The binder covered a patch of a gammaproteobacterial glutaredoxin where a proline and a tyrosine on a helix lay beside a cysteine-bearing loop, an arginine-rich loop and a short acidic stretch.

The target sequence: MMALYHFETCPYCHKVRHFLGQHALAIELRDTANDVTAKSELIAGGGRHRVPCLRIQKPDDTVEWLFESDDIIAYLKAWLSAH

The starting binder, a nanobody: EVQLQASGGGLVQAGGSLRLSCAASGRTSSILAMAWFRQAPGKEREFVTAIFLKSGSTSYTDSVKGRFTISRDNAKNTVYLEMNSLKPEDTAVYYCATLKAYSPDGIYDEEDVRYWGQGTQVTVSS

The predicted pose of the binder on its target:
Amino acid sequence: MMALYHFETCPYCHKVRHFLGQHALAIELRDTANDVTAKSELIAGGGRHRVPCLRIQKPDDTVEWLFESDDIIAYLKAWLSAH
Amino acid sequence: EVQLQASGGGLVQAGGSLRLSCAASGRTSSILAMAWFRQAPGKEREFVTAIFLKSGSTSYTDSVKGRFTISRDNAKNTVYLEMNSLKPEDTAVYYCATLKAYSPDGIYDEEDVRYWGQGTQVTVSS
Repeated sequence: MMALYHFETCPYCHKVRHFLGQHALAIELRDTANDVTAKSELIAGGGRHRVPCLRIQKPDDTVEWLFESDDIIAYLKAWLSAH
Repeated sequence: EVQLQASGGGLVQAGGSLRLSCAASGRTSSILAMAWFRQAPGKEREFVTAIFLKSGSTSYTDSVKGRFTISRDNAKNTVYLEMNSLKPEDTAVYYCATLKAYSPDGIYDEEDVRYWGQGTQVTVSS
């Protein structure tokens, strides 16, 4: 459903992870620094190695790759309001 | 909104030094990283250096390593670029910017920028 591609020391990633913790959201974390598969998935799907990026798998199996920490947080706020 | 004011450019002979300043105003608490880009005549604007304001972590494009130093004064919401051993190829308009993304290799492009300042001209004569 959703996975966050992140880098532990990235301050933009920390902002998103902090939001996840505040709302007890159990979203899979993919470490692109230490996991070559996660890095490759992000580059192939999202087009560039930039973090954070939220991978969203929709019910019709299409995938959205959402970059930028503030946009990710806005999406998650809207998702929480709908669920 | 964030406004960025760059200053300190000028004319200098090769081998000389200059210090650029970039003062941020507005919603400065939202700024996590700042950078300098430059655009030489007839060229695309290119990344020079970045600093993450909280940690002080820095990165540089290869052509300026060892010659340029980025620093910050968080109390003044200002970053500085100290340019030493200047070469004619450093001649460019230098732009201050804020970043909106993290690049693990420390190299950024214009797509990573949220706010741009106006440029300041640096001219290095031989």

All structures and binding outcomes here were computational estimates, and none was measured. Numbering runs sequentially along each chain rather than by an antibody scheme.

Initially, the binder's Leu32 (CDR1) and Phe52 (CDR2) rested against target Pro11 and Tyr12. CDR3 supplied the remaining contacts, including salt bridges to target Arg48, Arg50 and Glu68. Each candidate mutated the working design, the best binder so far, and its mutations were kept only if it took over that role.

Benchmarked against the start, p.Phe52Tyr/p.Ala101Gln ranked far higher for predicted binding and became the working design. Tyr52 kept the contacts with target Pro11 and Tyr12. In CDR3, Ala101 had only grazed the target, whereas the longer Gln101 lay against its Arg50, Phe67 and Glu68. Filling that space plausibly helped, although the mutations were not separated here.

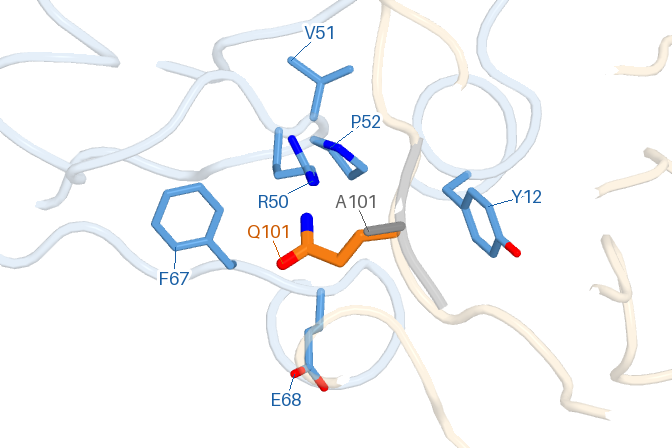
The p.Ala101Gln site near target Arg50, Phe67 and Glu68, with the old side chain gray, the new one orange and target residues blue. Only one of the repeated predictions is pictured each time, with dashes for its possible hydrogen bonds; the text goes by what most predictions agree on, which may be fewer bonds.

It seemed that p.Tyr102His/p.Arg114Lys left predicted affinity higher, and both were carried forward. His102 preserved the backbone hydrogen bond to target Val51 but lost contact with Phe7. Arg114 had by then scarcely reached target Glu68, while Lys114 formed a salt bridge with Asp70. That pairing may have outweighed the losses, which included binder Gln101's contacts with target Phe67 and Glu68.

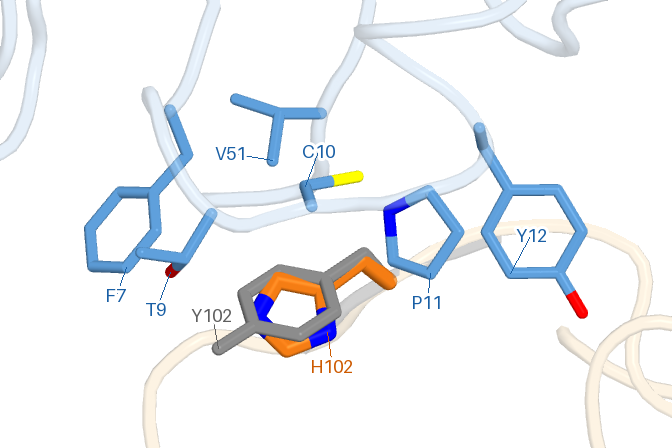
The p.Tyr102His site near target Phe7, Cys10 and Val51.

With p.Gln101Val/p.Asp112Trp, binding was expected to decrease sharply, and no reliable complex emerged. Gln101 had leaned on target Arg50, and Asp112 had bridged Arg48 and Arg50. Replacing polar and acidic groups with hydrophobic ones probably suited these arginines poorly.

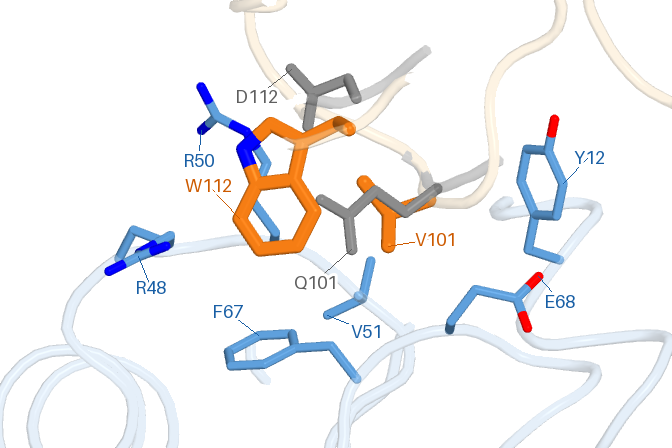
The p.Gln101Val/p.Asp112Trp sites near target Arg48, Arg50 and Glu68.

Owing to p.Leu99Met, the modelled complex weakened. Both residues made the same backbone hydrogen bond to target Tyr12, so the contacts did not explain the decline.

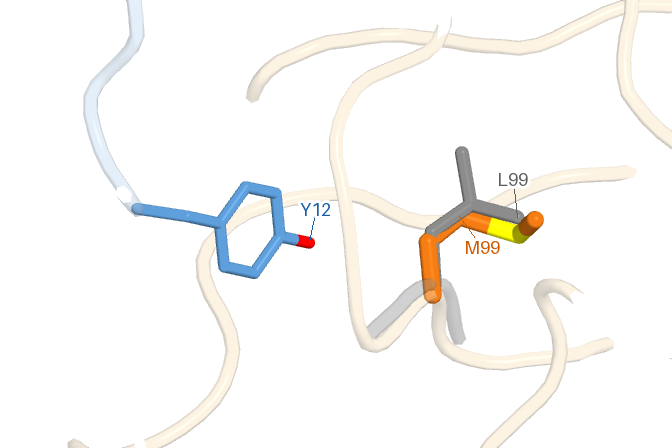
The p.Leu99Met site beside target Tyr12.

Against the working design, p.Ala33Trp/p.Glu111Lys ranked far lower for predicted binding. In CDR1, Trp33 reached target Pro11 and Tyr12, where alanine had hardly touched, but binder Tyr52 lost Tyr12 and His102 stopped nestling against target Val51. Lys111 also put a positive charge beside target Arg48, ending a salt bridge. Crowding, repulsion or both could have been responsible.

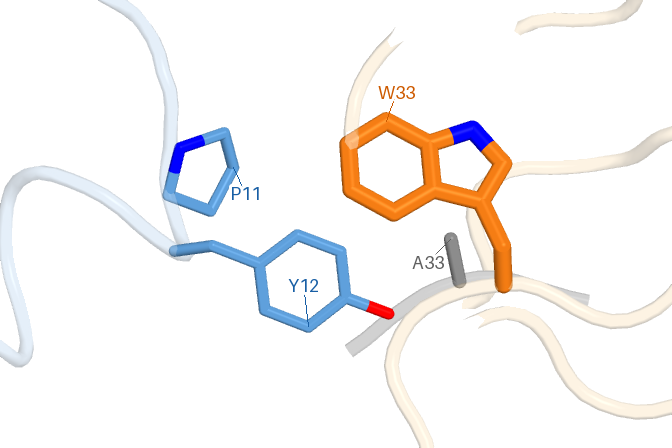
The p.Ala33Trp site beside target Pro11 and Tyr12.

The pair p.Leu32Ile/p.Tyr52Asp appeared to leave predicted affinity much lower. Ile32 retained leucine's contacts, but Asp52 merely brushed target Pro11, whereas tyrosine had covered both Pro11 and Tyr12. A short, charged side chain was probably a poor substitute for an aromatic face against these rings.

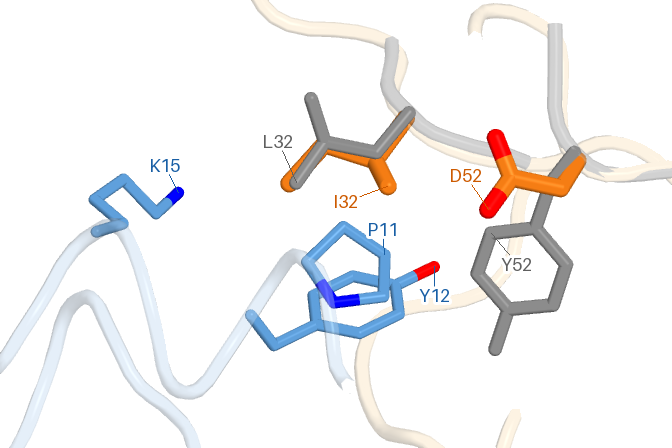
The p.Leu32Ile/p.Tyr52Asp sites near target Pro11, Tyr12 and Lys15.

Once p.Gln101Glu was introduced, binding was expected to fall steeply. Glutamate still lay against target Arg50, but brought a negative charge close to target Glu68. Since glutamine and glutamate have nearly the same shape, repulsion was the likeliest cause.

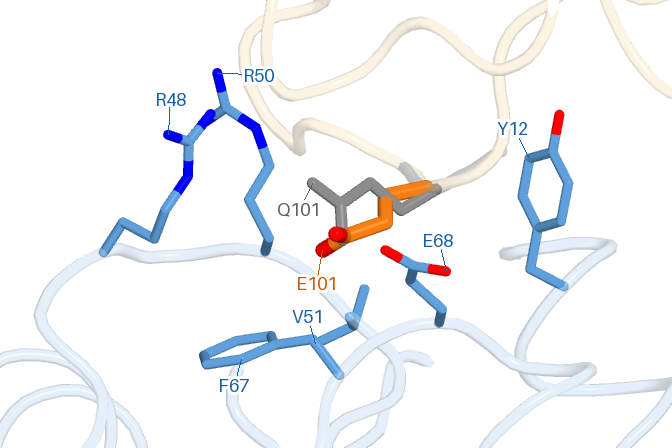
The p.Gln101Glu site near target Arg50 and Glu68.

With p.Ser103Tyr/p.Tyr108His, the modelled complex weakened greatly, and the binder could not be placed with confidence. Ser103 had hydrogen-bonded to target Arg50, which Tyr108 had only skimmed. A bulky ring may not have fitted serine's place, although either mutation could have contributed.

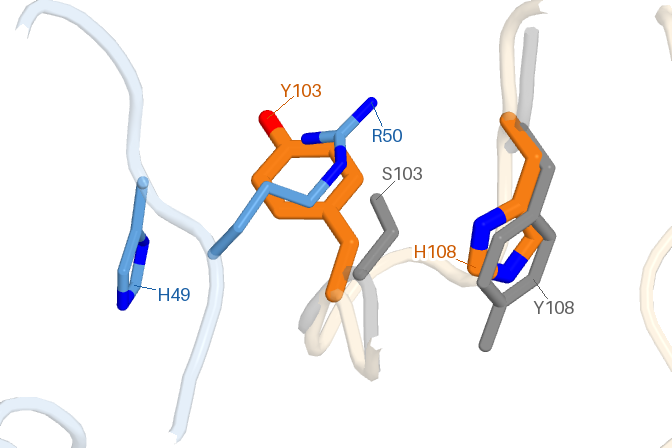
The p.Ser103Tyr/p.Tyr108His sites near target His49 and Arg50.

The p.Pro104Lys/p.Asp112Leu candidate ranked far below the working design for predicted binding, with no dependable geometry. Pro104 had sat against target Phe7 and His49. Lysine exchanged that rigid ring for a flexible cation near an already basic loop, while leucine removed the charge that had paired with target Arg48 and Arg50. Both changes plausibly hurt.

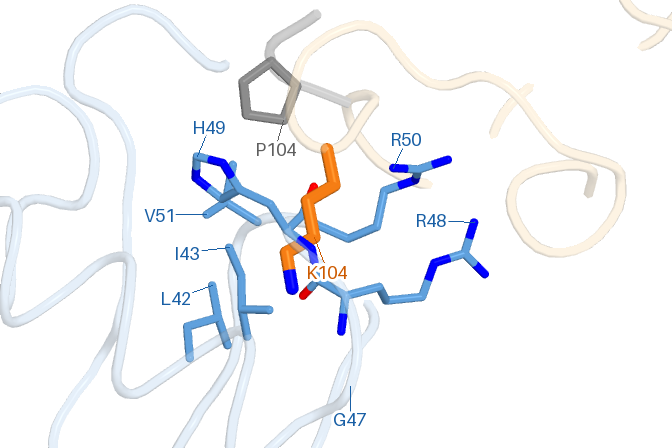
The p.Pro104Lys site near target Arg48, His49 and Arg50, with the variant laid onto the earlier design's pose.

It seemed that p.Gln101Ser/p.Ser103Thr left predicted affinity far lower, and the binding arrangement was uncertain. Both original residues had contacted target Arg50. Serine shortened the reach of position 101, and threonine kept a hydroxyl at 103 but added a branch, perhaps too much for that space.

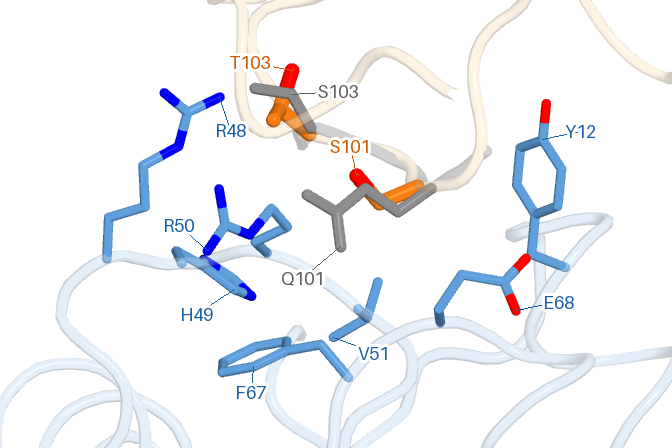
The p.Gln101Ser/p.Ser103Thr sites near target His49, Arg50 and Glu68.

For p.Tyr52Arg/p.Pro104Val, binding was expected to drop heavily, and no trustworthy pose was found. The mutations removed the binder's aromatic ring from target Pro11 and Tyr12, and its proline from target Phe7 and His49. Valine, though hydrophobic, may have lacked the backbone restraint that proline gave CDR3.

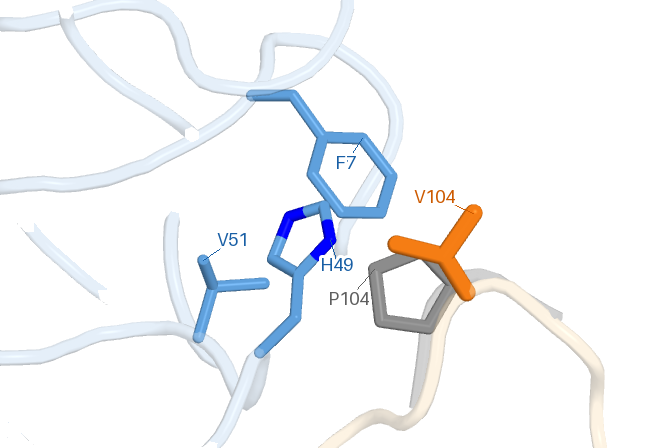
The p.Pro104Val site near target Phe7, His49 and Val51.

Owing to p.Tyr52Phe/p.Asp109Tyr, the modelled complex weakened. Phe52 maintained tyrosine's contacts, and binder His102 gained target Tyr12. However, Tyr109 only grazed target Arg50, whereas aspartate had bridged both Arg48 and Arg50. Binder Glu111 and Asp112 also lost their bridges to Arg48, suggesting that the acidic residues worked as a group.

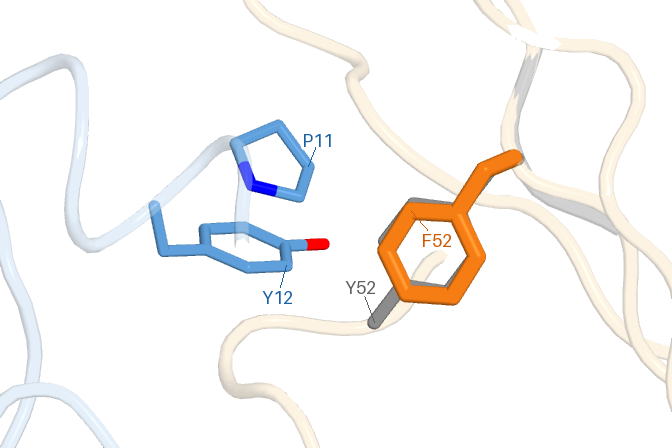
The p.Tyr52Phe site beside target Pro11 and Tyr12.

Benchmarked against the working design, p.Leu32Phe/p.Leu99Trp ranked lower for predicted binding. Phe32 extended leucine's reach to target Lys15, and Trp99 added side-chain contact with target Tyr12. Binder Lys114 gained a salt bridge to target Glu68, but Lys100 lost its own, and binder Asp109 lost its bridge to target Arg50. The larger rings may have shifted the interface unfavorably.

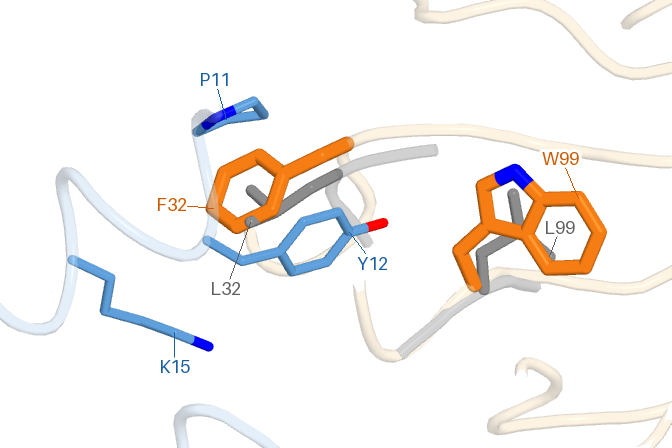
The p.Leu32Phe/p.Leu99Trp sites near target Pro11, Tyr12 and Lys15.

On its own, p.Tyr52Phe appeared to leave predicted affinity higher, and it entered the working design. The ring still covered target Pro11 and Tyr12, and binder His102 gained contact with Tyr12, so the hydroxyl seemed unnecessary. This result implicated p.Asp109Tyr in the earlier decline and suggested that p.Ala101Gln had driven the first gain.

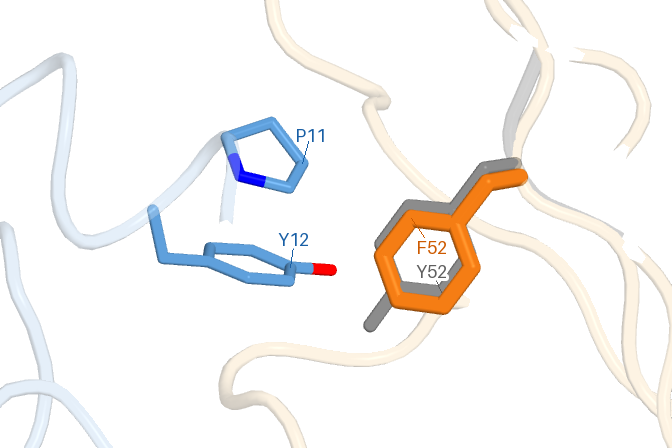
The p.Tyr52Phe site with target Pro11 and Tyr12.

Once p.Phe52Ser/p.Pro104Ser was considered, binding was expected to decrease greatly, and the binder's placement became unreliable. Small polar serines probably could not replace the rings that had met target Pro11 and Tyr12 on one side and Phe7 and His49 on the other.

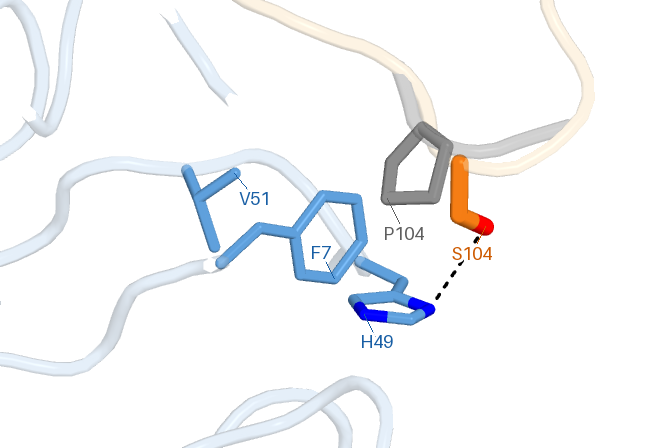
The p.Pro104Ser site near target Phe7, His49 and Val51.

Owing to p.His102Ile, the modelled complex weakened severely. Isoleucine kept the backbone hydrogen bond to target Val51 and the contacts with Phe7, Cys10 and Tyr12, but no longer nestled against Val51. Binder Phe52 also lost target Tyr12. A flat ring apparently fitted here better than a branched side chain.

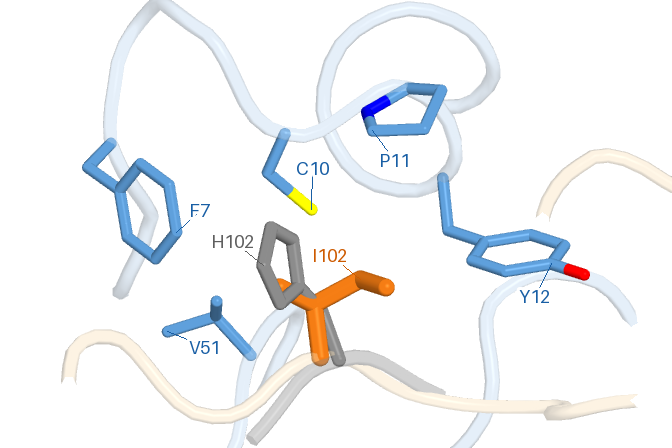
The p.His102Ile site near target Phe7, Cys10, Tyr12 and Val51.

The best design overall carried p.Ala101Gln/p.Tyr102His/p.Arg114Lys, with position 52 restored to phenylalanine. Its interface was confidently modelled, and its predicted binding far exceeded that of the start.

The final sequence: EVQLQASGGGLVQAGGSLRLSCAASGRTSSILAMAWFRQAPGKEREFVTAIFLKSGSTSYTDSVKGRFTISRDNAKNTVYLEMNSLKPEDTAVYYCATLKQHSPDGIYDEEDVKYWGQGTQVTVSS

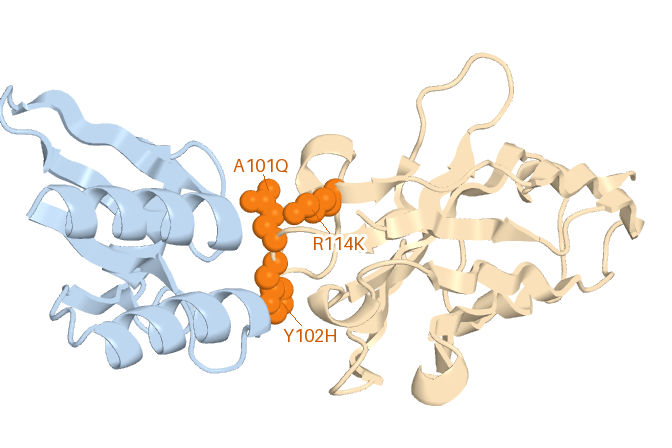
The whole final complex, with the target pale blue, the binder pale orange and side chains differing from the start as orange spheres.

For this target, the predictions favored covering Pro11 and Tyr12 with the binder's Leu32 and Phe52, with Leu99 alongside. In CDR3, they favored a long, neutral Gln101 and a small Ser103 against target Arg50, a flat His102 hydrogen-bonded through its backbone to target Val51, and Pro104 against target Phe7 and His49. Charges were best matched: binder Asp109, Glu111 and Asp112 faced target Arg48 and Arg50, while binder Lys100 and Lys114 faced target Glu68 and Asp70.

The predictions disfavored an acid at binder position 101 and isoleucine at 102. With less certainty, because these mutations came in pairs, they also argued against removing the acidic residues, replacing Ser103 or Pro104, losing the aromatic ring at 52, and adding bulk around target Tyr12.